A tyrosine on a loop of the target offers a binder both an aromatic face to lean against and a hydroxyl for hydrogen bonding. Around it lie prolines, further aromatic rings and several charged side chains. The target is a DUF427 domain-containing protein from an unclassified Salinisphaera, possibly one domain of a longer chain, and the binder is a 63-residue minibinder.

Target sequence: MPDAELQVDQTLTDTGRITLSPIAAVIHVQCGGEAIARSEQALELRETGYPPVIYVPIADVQPGVLGHNPATSHCPFKGDARYYDVTVGEQALPNAAWHYPDPRPELAAIANCVAFYPDPIVIWRE

Starting binder: SREEKRRLAELITRAKEEGQEPMFRIYLRMAKRRLSPRALEEVLELLPEKERRAARRILREMQ

Co-folded model of the target and the binder:
């Protein structure tokens, strides 16, 4: 029976500034009741001074949901970000997800994961 | 409150200065949804000029 105080999945990475930890729960990502992702292998990234971010393996995202977006950015602590449009059901959400495909080595676990901007996207744990 | 606006401006500024573009956009999305247009303008005026210009560009893209 998982709970936050008794997680056996300890922090994968702790640089002082950033911690990366498995989430011992099923993570659902949805928009308007339509499923975007369901994952038992999501990760939580905590960074000093910022709210936590849930990263979901791309393999757990529904096919066809992530579309190309030309935006890029650079974070000195994580690497170069790519951005994606999200299409699910009748909803088209430009620039609604991001991904670090070649992150700094200490964050290698998010290389194949994507994060989503909330609202109207809803992220919840079962 | 005036303190809350200053705190939000500090969060926005730090996110942009540190290259945290997803967080920069998250804070701006939150500000646009939660604040009246006048309150949003007050937050923007608390930003340094460079960050304010970047914020206004992003907010125009959200229209």
């Amino acid at each position: 029976m998982p709970d936050a105080e008794l997680q056996v999945d300890q922090t994968l990475t702790d640089t002082g500034r950033i911690t990366l930890s498995p989430i011992a729960a099923v993570i659902h990502v949805q928009c308007g009741g339509e499923a975007i992702a369901r994952s038992e292998q999501a990760l939580e990234l905590r960074e000093t001074g910022y709210p936590p971010v849930i990263y979901v393996p791309i393999a757990d995202v529904q096919p066809g949901v992530l579309g190309h977006n030309p935006a890029t950015s650079h974070c000195p602590f994580k690497g170069d970000a790519r951005y994606y449009d999200v299409t699910v059901g009748e909803q088209a959400l430009p620039n609604a997800a991001w991904h670090y495909p070649d992150p700094r080595p200490e964050l290698a676990a998010i290389a194949n994961c994507v994060a989503f901007y909330p609202d109207p996207i809803v992220i919840w744990r079962e | 409150s005036r303190e809350e606006k200053r705190r939000l401006a500090e969060l926005i500024t730090r996110a942009k200065e540190e290259g945290q573009e997803p967080m920069f956009r998250i804070y701006l999305r939150m500000a646009k949804r939660r604040l009246s247009p006048r309150a949003l303008e007050e937050v923007l005026e608390l930003l340094p000029e460079k960050e304010r210009r970047a914020a206004r560009r992003i907010l125009r893209e959200m229209q």

Every structure here is a prediction, and every verdict on binding is drawn from those predictions rather than from measurement.

That tyrosine is the target's Tyr50. The binder approaches with two helices joined by a short loop at positions 19 and 20. The end of helix 1, the loop and part of helix 2 surround Tyr50, and helix 2 runs on past the target's Trp98 and Tyr117 toward Asp119. Each trial makes one swap in the reference, meaning the best design so far, and is judged against it.

## Trial 1: position 21

Glu21→Ile, at the start of helix 2, outperforms the starting design in silico. Both side chains rest against the target's Ser73, but isoleucine does so without a charge, which may suit a spot where glutamate has no salt bridge. Elsewhere, the binder's Arg14 gains contacts with the target's Thr48 and Tyr50 while nearing the like-charged Arg17, and helix 2 loses some packing farther along, so the cause is uncertain. Ile21 joins the reference.

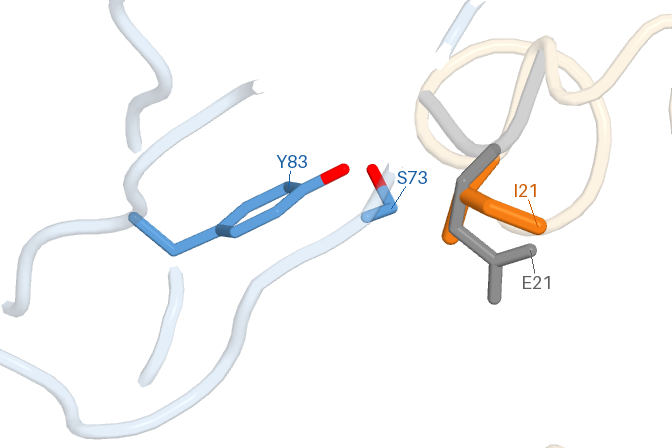
Glu21→Ile beside Ser73 and Tyr83, with the old side chain in gray, the new one in orange and target residues in blue. In every panel, a dashed line is a polar contact in that particular model; the discussion ignores those that don't recur across predictions.

## Trial 2: position 23

With Met23→Ser in helix 2, the modelled interface deteriorates sharply. Methionine lies against the target's Tyr50 and Pro51, whereas the serine variant cannot be placed reliably on the target. A short, polar side chain probably leaves those nonpolar rings uncovered. Met23 stays.

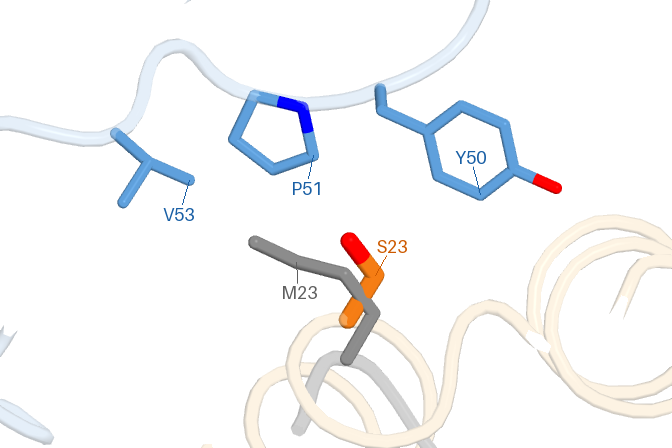
Met23→Ser near the target's Tyr50, Pro51 and Val53.

## Trial 3: position 20

The loop swap Gln20→Gly underperforms badly in silico. Glutamine's amide, both a donor and an acceptor, hydrogen bonds to the target's Glu47 and Lys78, and the residue also touches Tyr50. Glycine has no side chain for these jobs, and the prediction yields no trustworthy arrangement of the complex. The reference keeps Gln20.

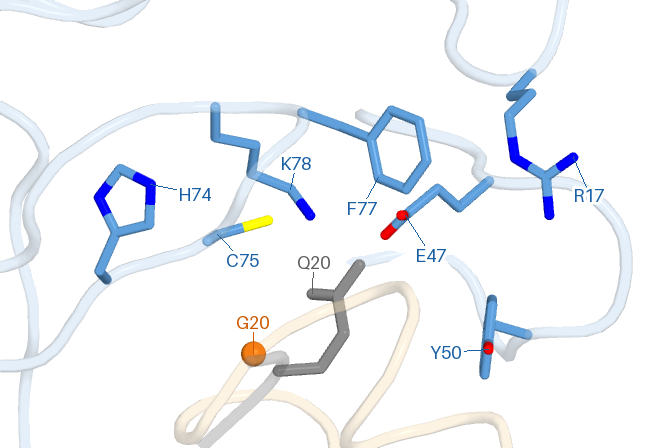
Gln20→Gly among target residues including Glu47, Tyr50 and Lys78.

## Trial 4: position 19

Gly19→Thr, next door in the loop, makes the modelled interface much worse. Glycine only grazes the target's His74 and Cys75, and threonine adds just a faint touch on Pro76. Meanwhile the binder's Arg14 and Glu18 lose contact with the target's Tyr50 and Phe77, respectively. Threonine branches close to the backbone and may fit this turn poorly, though the contacts do not establish that. The swap is dropped.

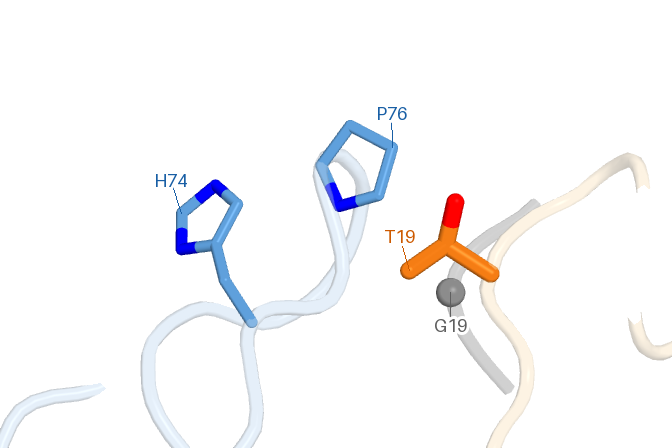
Gly19→Thr beside the target's His74 and Pro76.

## Trial 5: position 26

Ile26→Pro underperforms the reference by a wide margin in silico. Isoleucine sits against the target's Tyr117 and Pro118; with proline, no dependable complex emerges. Proline lacks the backbone NH that a helix needs at an interior position, so it probably distorts helix 2. It is not kept.

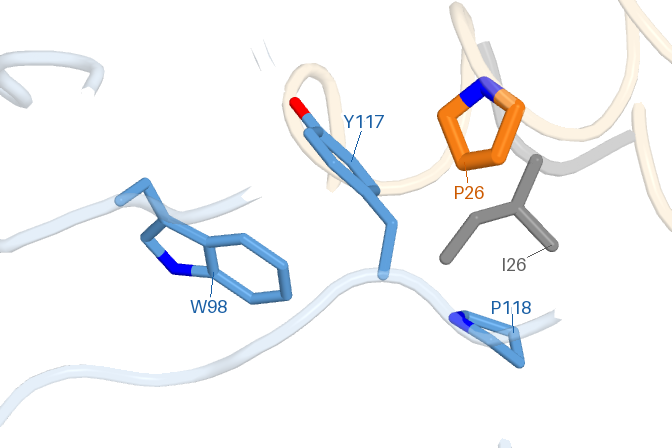
Ile26→Pro facing the target's Trp98, Tyr117 and Pro118.

## Trial 6: position 26

With Ile26→Met, the modelled interface improves. Methionine retains the contacts with the target's Tyr117 and Pro118 and also reaches Trp98, plausibly because its unbranched, flexible chain can settle among the rings. Nearby, the binder's Pro22 gains a backbone hydrogen bond to the target's Tyr117, Arg25 meets Tyr83, and Arg29 returns to Tyr117, although helix 1 gives up some packing. Met26 is carried forward.

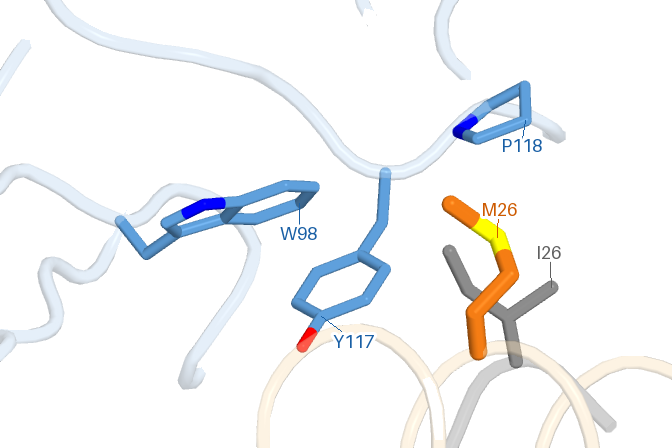
Ile26→Met with the target's Trp98, Tyr117 and Pro118.

## Trial 7: position 25

Arg25→Trp, in helix 2, brings a steep decline in the modelled interface. Arginine lies along the target's Tyr83, Asn95 and Tyr117 and hydrogen bonds to Asn95. Tryptophan still touches Asn95 and Tyr117 but loses Tyr83 and the hydrogen bond. A rigid ring apparently cannot replace a long chain with a polar tip, even though the binder's Met23 gains contacts. Arg25 remains.

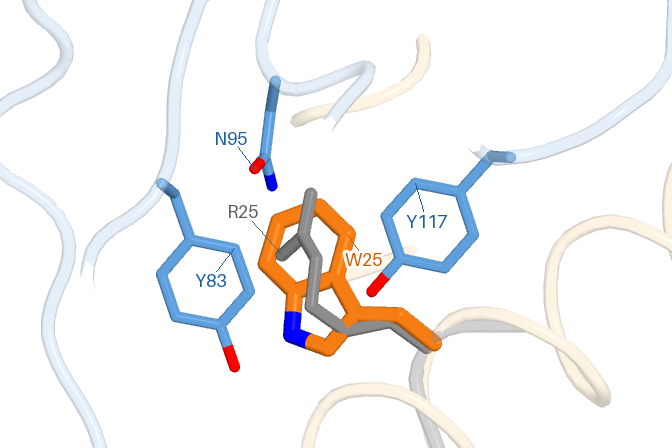
Arg25→Trp beside the target's Tyr83, Asn95 and Tyr117.

## Trial 8: position 22

Pro22→Leu falls far short of the reference in silico. Proline nestles against the target's Tyr83 and Trp98, with its backbone hydrogen bonded to Tyr117, while the leucine variant finds no convincing placement. Proline is well suited to the first turn of a helix, as here, and leucine may supply neither its compact shape nor its rigidity. Pro22 is retained.

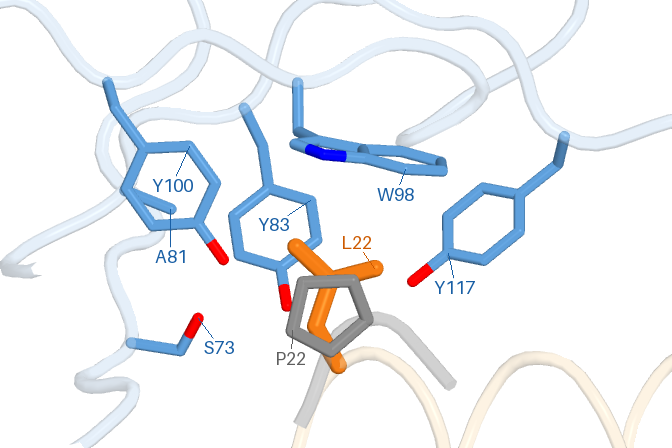
Pro22→Leu among target residues including Tyr83, Trp98 and Tyr117.

## Trial 9: position 18

After Glu18→Gln, at the end of helix 1, the modelled interface deteriorates. The hydrogen bond to the target's Tyr50 survives, but the salt bridge with its Arg17 is gone, and the binder's Arg14 shifts its backbone partner on the target from Thr48 to Gly49. Since glutamine and glutamate are nearly the same shape, the missing charge is the likely cause. Glu18 stays.

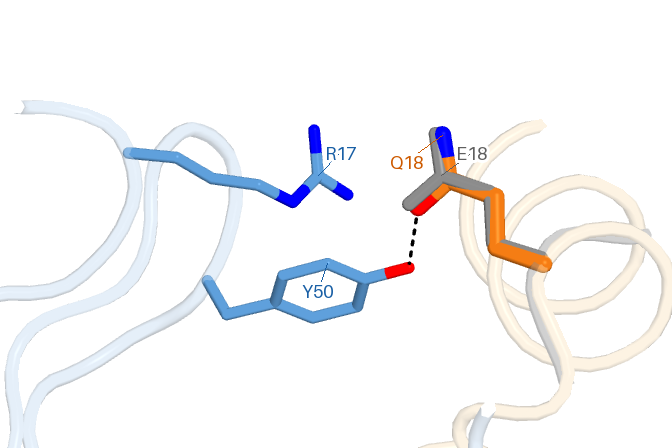
Glu18→Gln next to the target's Arg17 and Tyr50.

## Trial 10: position 19

Gly19→Gln outperforms the reference in silico. Where glycine only brushes the target's His74, Cys75 and Pro76, glutamine makes real contact with Pro76, and the binder's Arg25 gains a hydrogen bond to the target's Tyr117. Unlike threonine, glutamine is unbranched near the backbone, which may let it reach the target without straining the loop. Gln19 enters the reference.

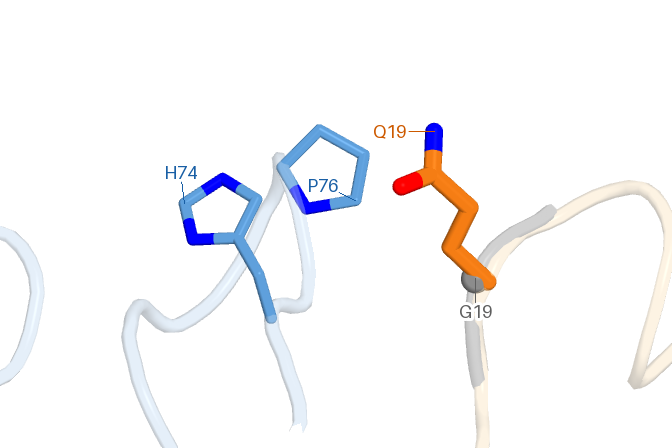
Gly19→Gln near the target's His74 and Pro76.

## Trial 11: position 26

The Met26→Tyr variant underperforms in silico. Tyrosine keeps the target's Tyr117 and Pro118 but loses Trp98, leaving the same partners that isoleucine had. This suggests that reaching Trp98 takes a flexible chain and that bulk alone is no substitute. Met26 holds its place.

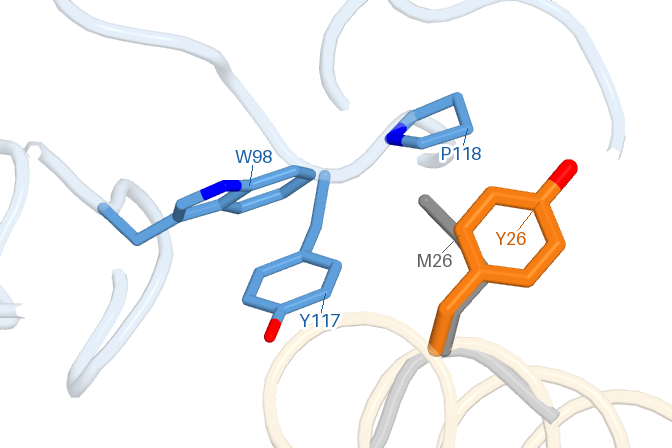
Met26→Tyr against the target's Trp98, Tyr117 and Pro118.

## Trial 12: position 22

Pro22→Glu causes a large deterioration in the modelled interface. Glutamate keeps the target's Trp98 and the backbone bond to Tyr117, and adds a salt bridge with Lys78 and a hydrogen bond to Tyr100. However, it leaves Tyr83 and approaches the like-charged Glu47, while the binder's Arg25 loses its hydrogen bonds to the target's Asn95 and Tyr117. The new polar contacts seem a poor trade for proline's fit, and the swap is discarded.

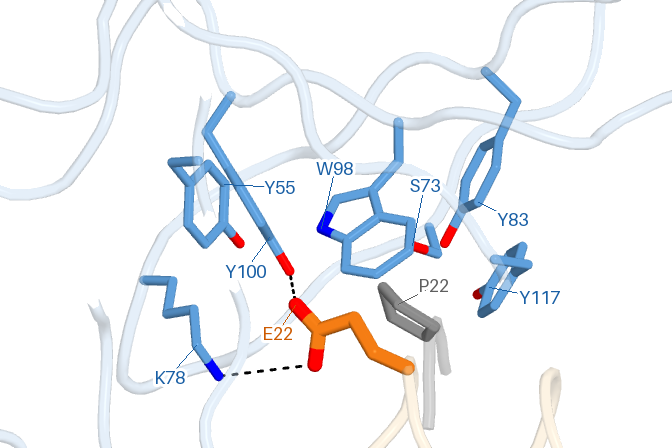
Pro22→Glu among target residues including Lys78, Tyr83, Trp98 and Tyr100.

## Trial 13: position 20

Gln20→Gly, now made in a reference carrying Gln19 and Met26, again underperforms heavily in silico. This time the complex can be read: glycine gives up the target's Glu47, Lys78 and Tyr50 and merely skims His74 and Cys75. The binder's Gln19 leaves the target's Pro76 to bond with Glu47, and Met23 loses Tyr50 and Pro51. A neighbouring glutamine thus appears unable to stand in for Gln20, which is kept.

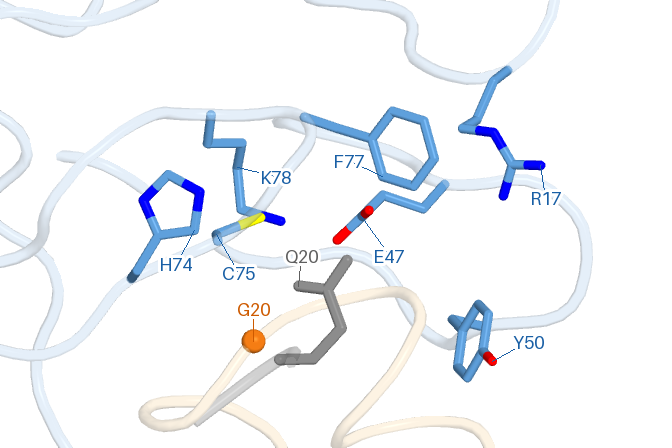
Gln20→Gly with nearby target residues including Glu47, Tyr50, His74, Cys75 and Lys78.

## Trial 14: position 15

Ala15→Met, in helix 1, leaves the modelled interface worse. Alanine hardly reaches the target's Tyr50, and methionine does lie against it. Yet the binder's Arg25 loses its hydrogen bond to the target's Tyr117, and Arg33 its packing against Asp119. Added bulk may nudge the binder out of position at the other end of the site. Ala15 remains.

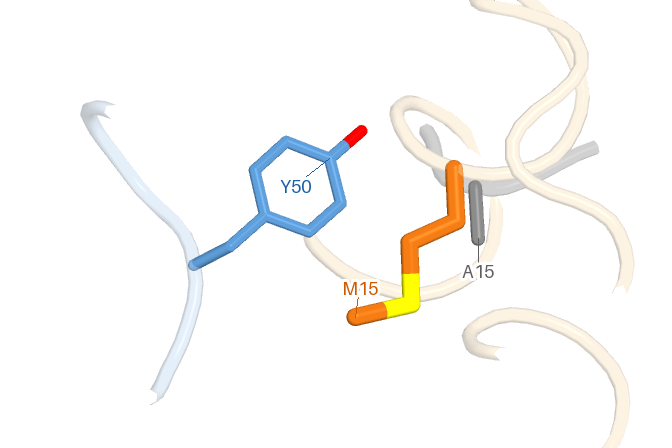
Ala15→Met beside the target's Tyr50.

## Trial 15: position 15

With Ala15→Leu, the design underperforms severely in silico. Leucine also makes fuller contact than alanine with the target's Tyr50, as now do the binder's Leu11 and Arg14, while Tyr27 replaces Met23 against the target's Pro51. These contacts do not explain so large a fall, but both substitutions suggest that position 15 has little room to spare. The reference is unchanged.

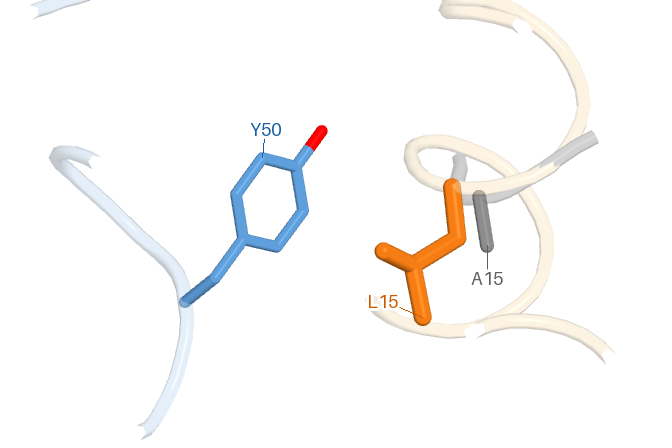
Ala15→Leu next to the target's Tyr50.

## Trial 16: position 22

Under Pro22→Ser, the modelled interface deteriorates greatly. Serine preserves contact with the target's Trp98 and the backbone bond to Tyr117, but swaps packing against Tyr83 for a backbone hydrogen bond. The binder's Met23 slips from the target's Pro51 toward Val53 and Trp98, and Arg25 loses its hydrogen bonds. Small size is evidently not enough: with leucine and glutamate also faring poorly, proline's rigid ring is probably what matters. Pro22 stays.

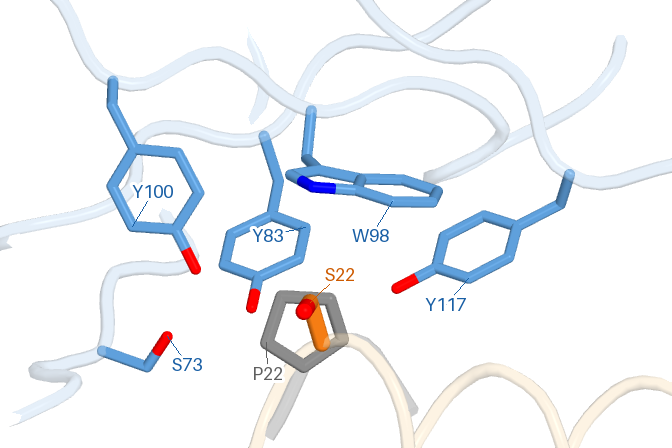
Pro22→Ser among target residues including Tyr83, Trp98 and Tyr117.

## Trial 17: position 25

Arg25→Glu performs far below the reference in silico. Glutamate hydrogen bonds to the target's Asn95 and touches Tyr117, but loses Tyr83 and the hydrogen bond to Tyr117. The binder's Arg29 also abandons the backbone of the target's Pro118 and Asp119 for that of Asn95. Like tryptophan, glutamate seems to lack arginine's combination of reach and hydrogen bond donors. Arg25 is retained.

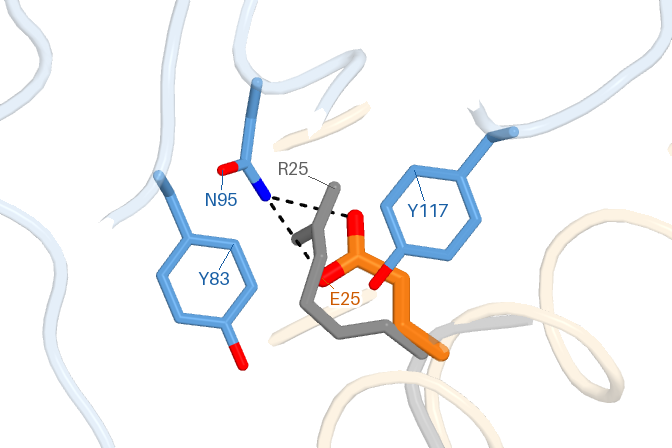
Arg25→Glu near the target's Tyr83, Asn95 and Tyr117.

## What the predictions favor

The best design is the one from trial 10, carrying Glu21→Ile, Ile26→Met and Gly19→Gln. It far outperforms the starting design in silico, and its interface is predicted with confidence.

Final binder: SREEKRRLAELITRAKEEQQIPMFRMYLRMAKRRLSPRALEEVLELLPEKERRAARRILREMQ

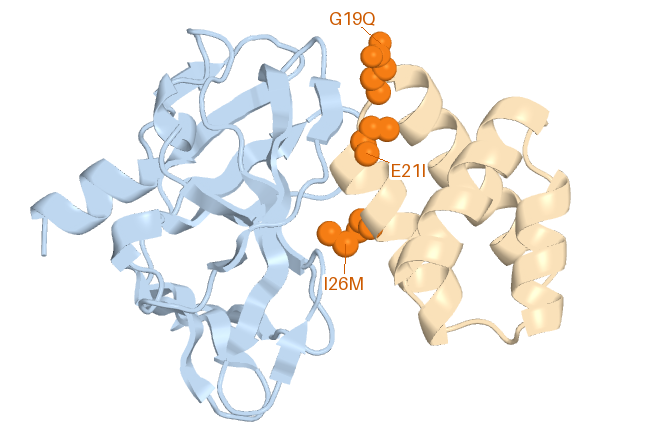
The whole final complex, with the target in pale blue, the binder in pale orange and the side chains that differ from the start as orange spheres.

Around the target's Tyr50, the predictions favor a negative charge at binder position 18 to pair with Arg17, a glutamine at 20 to bridge Glu47 and Lys78, and a long nonpolar side chain at 23 to cover Tyr50 and Pro51. At the edge of the site, they favor glutamine at 19 against the target's Pro76 and isoleucine over glutamate at 21 against Ser73.

Along the target's Tyr83, Trp98 and Tyr117, they favor proline at binder position 22, arginine at 25 and a flexible methionine at 26. The binder's Tyr27 adds contact with the target's Tyr50, and Arg29 and Arg33 reach the stretch from Tyr117 to Asp119, though none of these was varied.

The predictions argue against bulk at 15, threonine at 19, trimming the side chains at 20 or 23, replacing Pro22 or Arg25, and proline or tyrosine at 26. Above all, they disfavor new contacts that come at the expense of those already holding the loop and helix 2 in place.